Substitutions in a minibinder against a Clostridium isochorismatase family protein

The target was an isochorismatase family protein from Clostridium, with this sequence: MRALLVLDMQKYILGQKDFGEEKDKIKNLIHIFREKGEIVIFTRHIETIKESPFNKNNNSSEIHEEFNNLYDYVIEKTTLSAFYKTNLEKVLKAENIDELIVTGFNTEYCCMFTSIAAFDRGYNVTFIQDATGTVNSGEIYGVKGIDIKNFLGSIMSLSNAIKVLGYDEFLNKQK

The starting binder was this 67-residue minibinder: GELDSEEVEEFDKKMEKYILKEVKRRKKRGDDDDSDSSDEDALRKVLRLFGFPFAPRLFQTVKKELQ

All structures and outcomes here were computed rather than measured, so every statement about binding is a prediction from a modeled interface.

1. The first candidate carried two loop substitutions, E2D and F54L. Binder E2 had rested against target H64, and binder F54 against target I13 and the target's own F54. It ranked about level with the starting design, which remained the incumbent. D2 hydrogen-bonded to target H64 but lay near the like charge of E66, while L54 met target Y12 and V135. Gains and losses may have canceled.

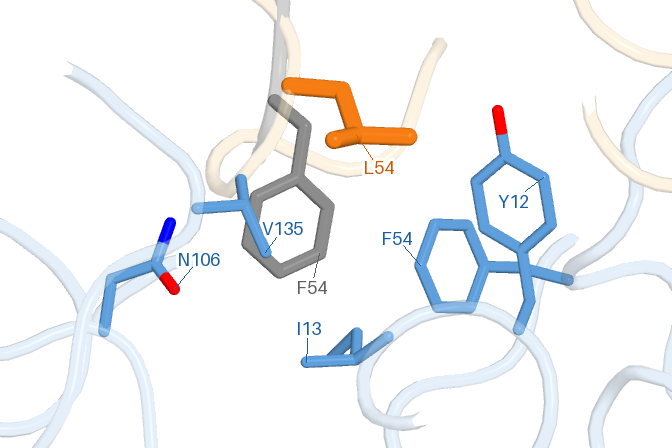
F54L beside target Y12, I13, F54 and V135, with the old side chain gray, the new one orange and target residues blue. The close-ups each come from a single predicted structure, whose polar contacts are dashed; only those that persist from model to model count as bonds in the text.

2. G1S and L3F altered the binder's N-terminal loop, where G1 had grazed target K11, H64 and E65, and L3 had nestled against target K11, Y12 and S60. Predicted binding was essentially unchanged, and neither substitution was kept. F3 held the same partners as leucine, suggesting room for another nonpolar side chain, while S1 stayed at the margin.

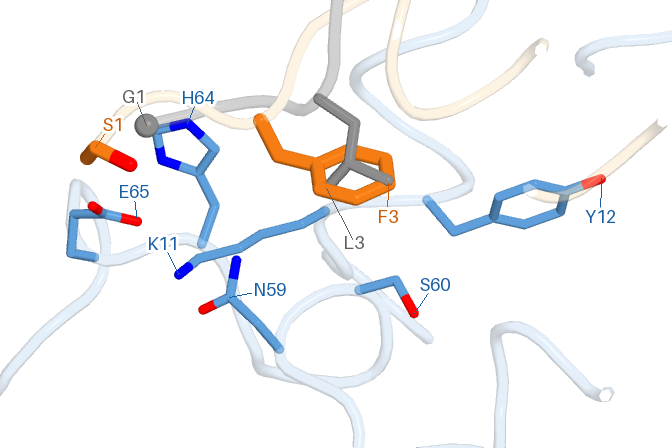
L3F and G1S near target K11, Y12, S60, H64 and E65.

3. E2D returned alongside F11L in the first helix. Binder E2 had touched target H64, and F11 had lain against target S52, P53 and S60. This candidate ranked better and became the incumbent with both substitutions. D2 hydrogen-bonded to target H64, and L11 reached target Y12 while keeping P53 and S60. Along the helix, binder V8 shifted to target G15 and binder K14 met target E51. The smaller leucine may have let the helix settle more comfortably, although neither substitution was tested alone.

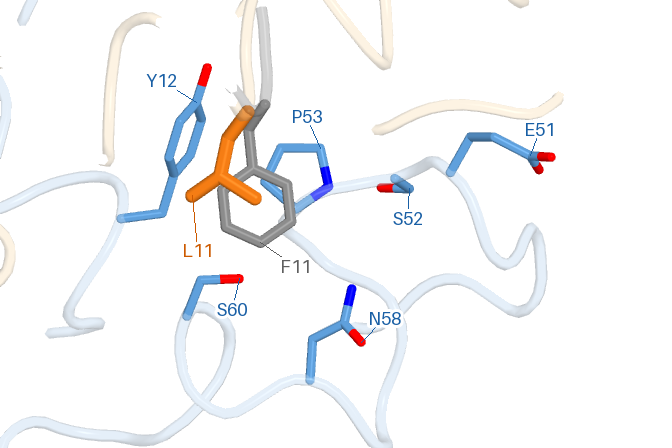
F11L among target Y12, S52, P53 and S60.

4. Next came G1S alone, at a binder glycine whose backbone now hydrogen-bonded to target E65. The ranking hardly moved, so the incumbent stayed. Serine made the same backbone bond, and its hydroxyl apparently added nothing useful.

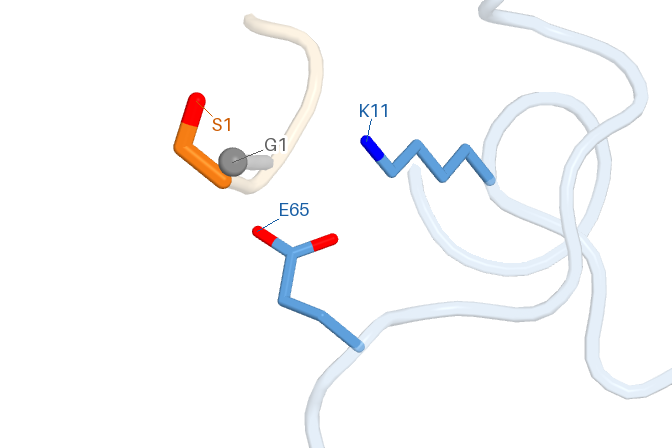
G1S beside target K11 and E65.

5. L3D and F54V changed two nonpolar loop residues. Binder L3 had contacted target K11, Y12 and S60, and binder F54 had sat among target Y12, I13, F54 and V135. Predicted binding was weaker, and the pair was dropped. D3 found no lasting partner, the hydrogen bonds from binder G1 and D2 disappeared, and V54 touched only target Y12. Losing the leucine plausibly released the N-terminus, though the smaller valine may also have contributed.

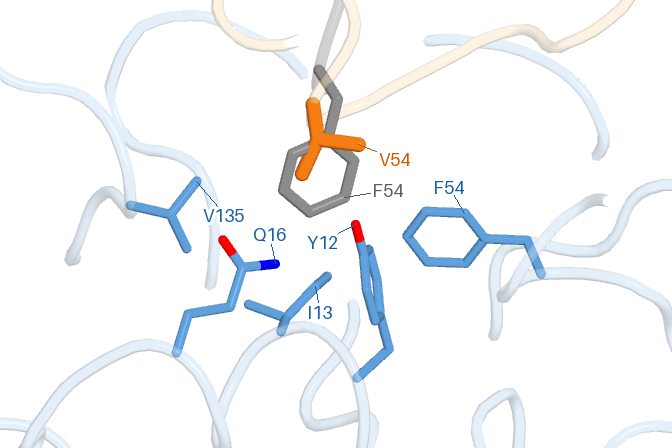
F54V with target Y12, I13, Q16, F54 and V135.

6. D2E was paired with L3H. In the incumbent, D2 hydrogen-bonded to target H64 and L3 leaned on target K11, Y12 and S60. The candidate ranked worse and was set aside. Neither new residue held a consistent contact, and binder G1 lost its bond to target E65. Since glutamate had touched H64 in the starting design, the more polar replacement for leucine seemed the likelier cause.

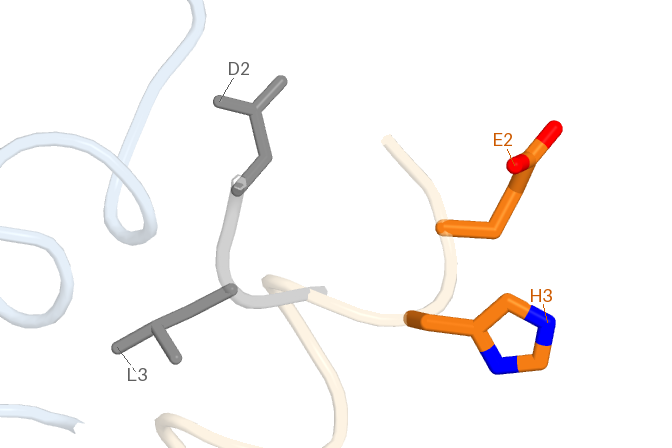
L3H and D2E, with the old binder laid onto the new pose and no target residue close enough to draw.

7. L11E and Y18V both fell in the binder's first helix, where L11 had touched target Y12, P53 and S60, and Y18 had lain along target I49 and E51. This candidate was expected to be a far weaker binder and was discarded. It could not be placed on the target with confidence, so its contacts were uncertain. A charge in a largely nonpolar site, the loss of a broad ring, or both could have been responsible.

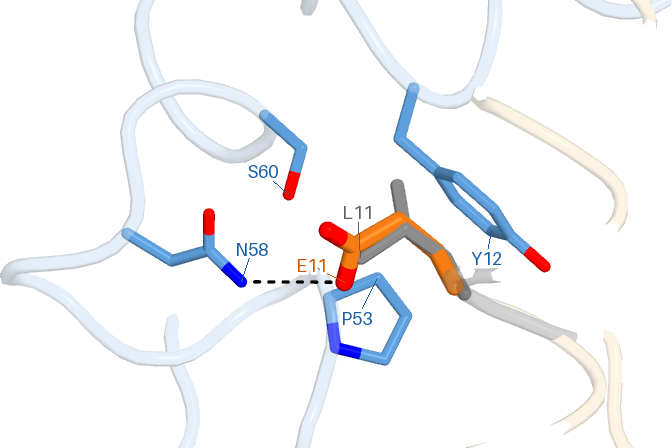
L11E with target Y12, P53, N58 and S60.

8. G1A and L3Y replaced the binder glycine bonded to target E65 and the leucine seated against target K11, Y12 and S60. Predicted binding weakened, and the incumbent stood. A1 had no stable partner, and Y3 lay elsewhere, against target G15, K17 and D18. Phenylalanine had fitted the original site, so the added hydroxyl may have been unwelcome there, but the effect of alanine could not be separated.

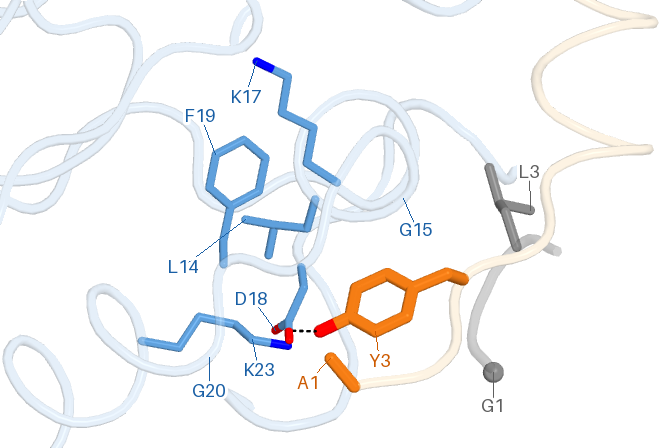
L3Y and G1A near target G15, K17 and D18, with the old binder laid onto the new pose.

9. P56A changed a proline near the start of the binder's third helix, which had touched target Y109, I140 and Y141. Predicted binding was stronger, making this the new incumbent. A56 stayed against I140 and Y141 and formed a backbone hydrogen bond to Y109, while binder Q60 gained a bond to the backbone of target I140. Unlike proline, alanine has an amide hydrogen to donate, which probably explained the new bond to Y109 and at least part of the gain.

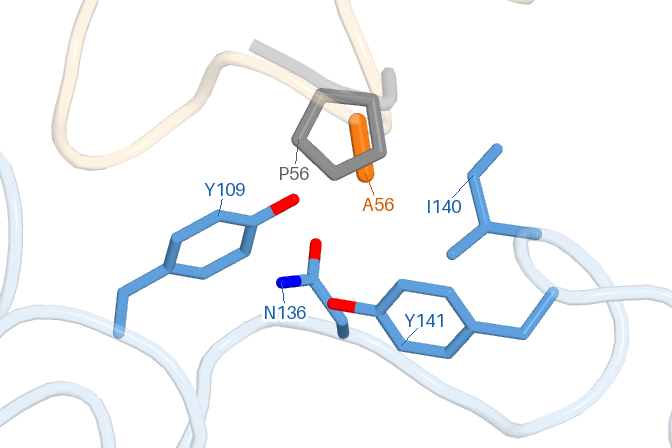
P56A beside target Y109, N136, I140 and Y141.

10. G1S was tried on this incumbent, whose G1 backbone still bonded to target E65. It ranked worse, and glycine was retained. Serine preserved that bond, so the contacts did not explain the decline.

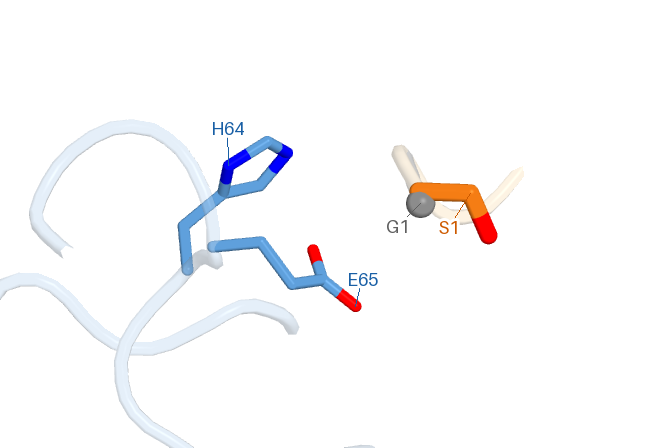
G1S near target H64 and E65.

11. G51P and F52S altered the loop before the third helix. The backbone of binder G51 had hydrogen-bonded to target E47, and binder F52 had rested against target H45, T79 and L80. The result was expected to be a stronger binder, and both substitutions were carried forward. P51 touched target T79 and S52 took over the bonding to E47, although binder R57 lost its contacts with target Y12 and I140. Proline may have stiffened the loop while serine supplied a partner for the carboxylate, but their separate shares were unknown.

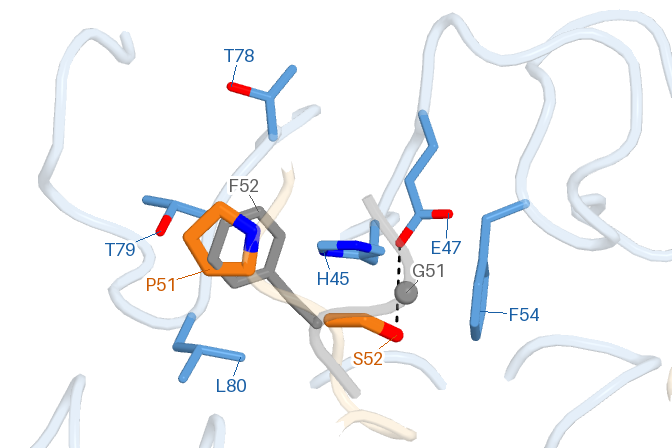
F52S and G51P among target H45, E47, T79 and L80.

12. Y18T replaced the first-helix tyrosine that had covered target I49 and E51. Predicted binding was far weaker, so tyrosine stayed. T18 reached only E51, and binder K14 lost its own contact with that target residue. A short, branched side chain probably could not span the distance to I49, which suggested that Y18V had also contributed to the result in candidate 7.

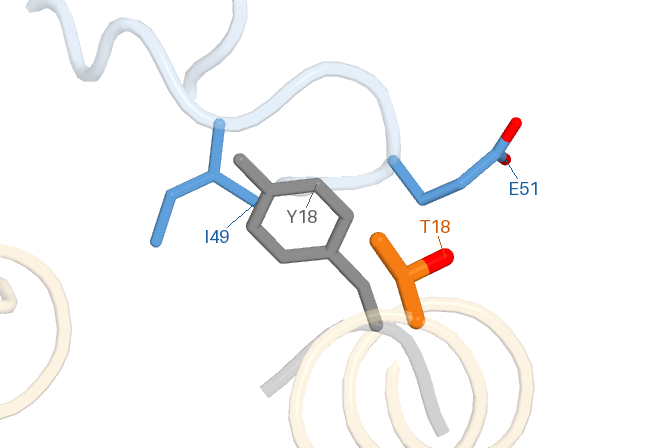
Y18T beside target I49 and E51, with the old binder laid onto the new pose.

13. F54D came with R57K in the third helix. Binder F54 had contacted target Y12, I13, Q16, F54 and V135, and R57 had hydrogen-bonded to target Q16 and the backbone of V135. The candidate ranked about the same and was not adopted. D54 remained against target Y12 and F54 and bonded to Y12, K57 bonded to target Y12 and Q16, and binder A56 lost its bond to target Y109. New polar contacts may have offset what was lost.

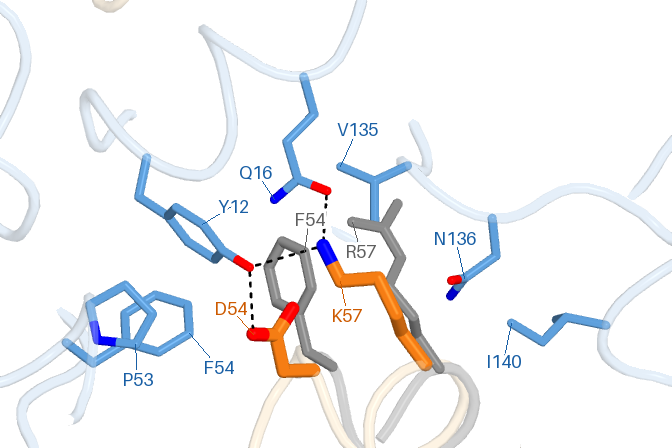
F54D and R57K with target Y12, Q16, F54 and V135.

14. R57K was then made alone, replacing the binder arginine that bridged target Q16 and the V135 backbone. There was no appreciable change in predicted binding, and the incumbent kept arginine. Lysine retained only the bond to Q16, while binder M15 gained contact with target I49. The bond to V135 therefore seemed dispensable.

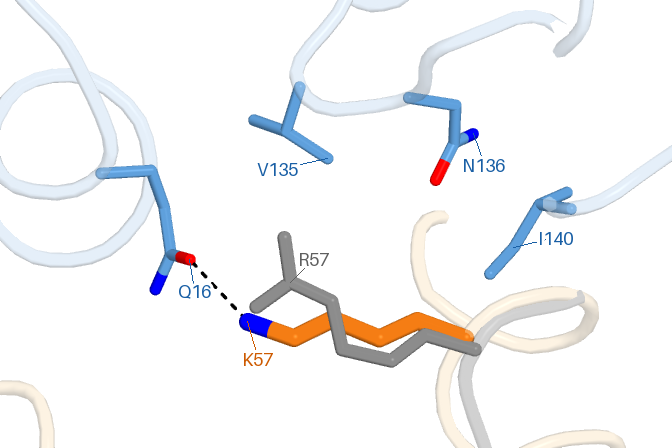
R57K near target Q16, V135, N136 and I140.

15. V8F and P51A changed a first-helix valine that had touched target G15 and the loop proline that had touched target T79. This candidate ranked worse and was left behind. F8 spread across target Y12, G15 and Q16, binder D12 no longer nestled against Y12, and A51 still met T79. The larger ring may have crowded its neighbors, or alanine may have loosened the loop.

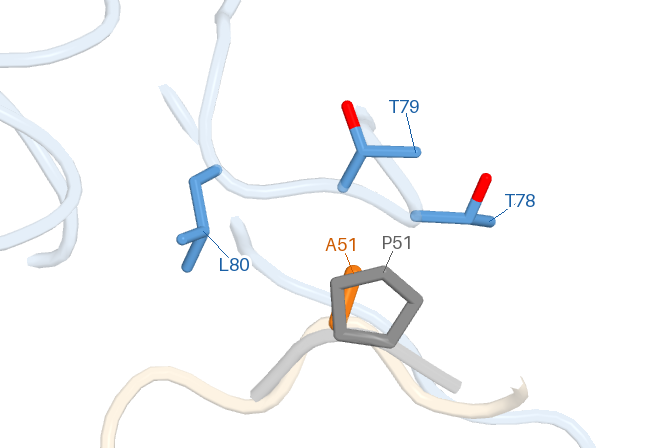
P51A beside target T78, T79 and L80.

16. G1S was combined with the loop substitution F50N. Binder G1 had only brushed target K11, H64 and E65, and F50 had leaned on target I49. Predicted binding stayed about level, and neither was kept. S1 made a backbone bond to target E65, binder N50 and M15 both touched I49, and binder S52 lost its bond to target E47. Position 50 apparently did not require an aromatic ring, at least in this pairing.

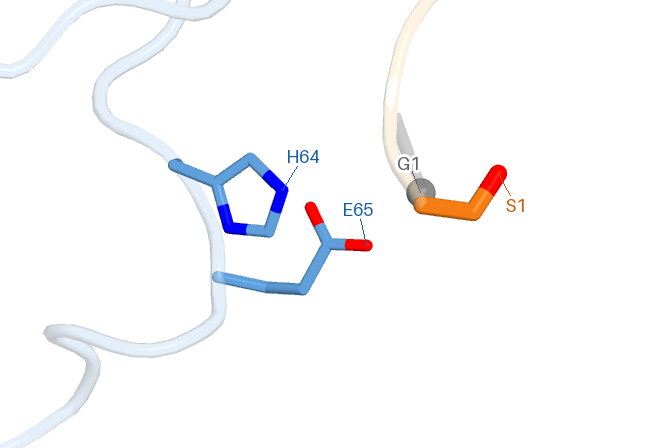
G1S with target H64 and E65.

17. G1S and R57K came together, changing the binder glycine that skimmed target K11, H64 and E65 and the arginine bonded to target Q16 and V135. The candidate ranked alongside the incumbent without replacing it. S1 bonded through its backbone to E65, and K57 held only Q16, consistent with the small effect of lysine alone.

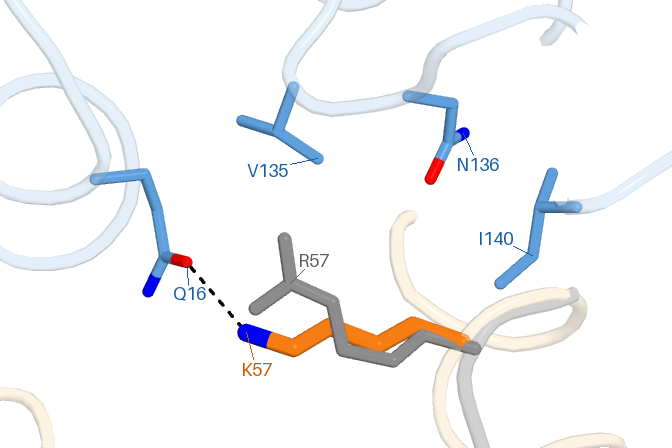
R57K beside target Q16, V135, N136 and I140.

18. L11I and P51I replaced the helix leucine lying against target Y12, P53 and S60 and the loop proline next to target T79. The candidate ranked far worse and was rejected. I11 lost target S60, whereas I51 touched target T79 and L80 and made a backbone bond to H45. Branching close to the backbone may have fitted poorly at position 11, or the loop may have missed the rigidity of proline despite its added contacts.

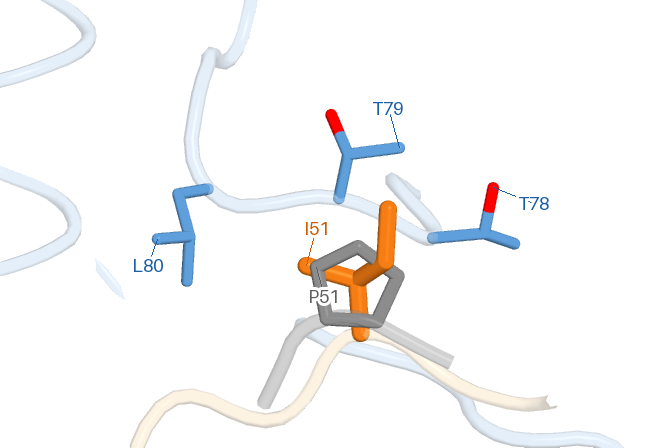
P51I near target T78, T79 and L80.

The best design overall was candidate 11, which carried E2D, F11L, G51P, F52S and P56A. It ranked far better than the starting design, and its interface was predicted with confidence.

Its sequence was: GDLDSEEVEELDKKMEKYILKEVKRRKKRGDDDDSDSSDEDALRKVLRLFPSPFAARLFQTVKKELQ

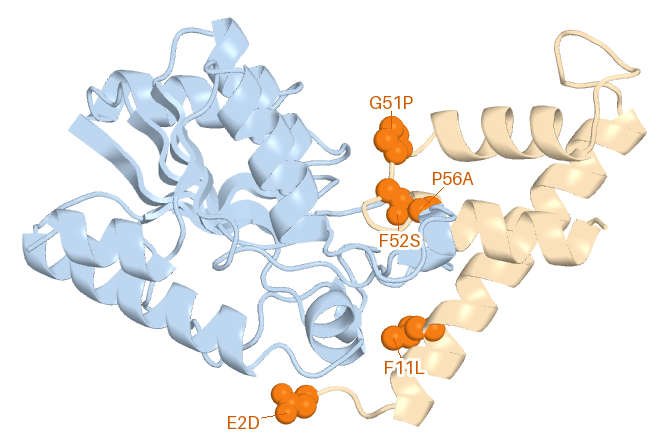
The final complex, with the target pale blue, the binder pale orange and side chains that differ from the start as orange spheres.

The predictions favored a binder with nonpolar or aromatic anchors along its N-terminal loop and first helix. Position 3 took leucine or phenylalanine against target K11 and S60, position 11 did best with leucine against target Y12, P53 and S60, and position 18 with tyrosine across target I49 and E51. Further along, the favored arrangement paired binder P51 against target T79 with binder S52 bonded to target E47, followed by an alanine at 56 whose backbone could bond to target Y109. Binder position 57 accepted arginine or lysine as a partner for target Q16. Positions 50 and 54 appeared more forgiving, although they were only varied alongside other substitutions.

The clearest things to avoid, each shown by a single substitution, were shortening binder Y18 to threonine and keeping proline at 56. Paired substitutions also argued, less directly, against aspartate, histidine or tyrosine at 3, glutamate or isoleucine at 11, a bulky ring at 8, and giving up the proline at 51. Serine at position 1 never improved the ranking. Extra contacts alone did not ensure stronger predicted binding, which seemed to depend more on side chains that fitted their sites and a backbone suited to the target's surface.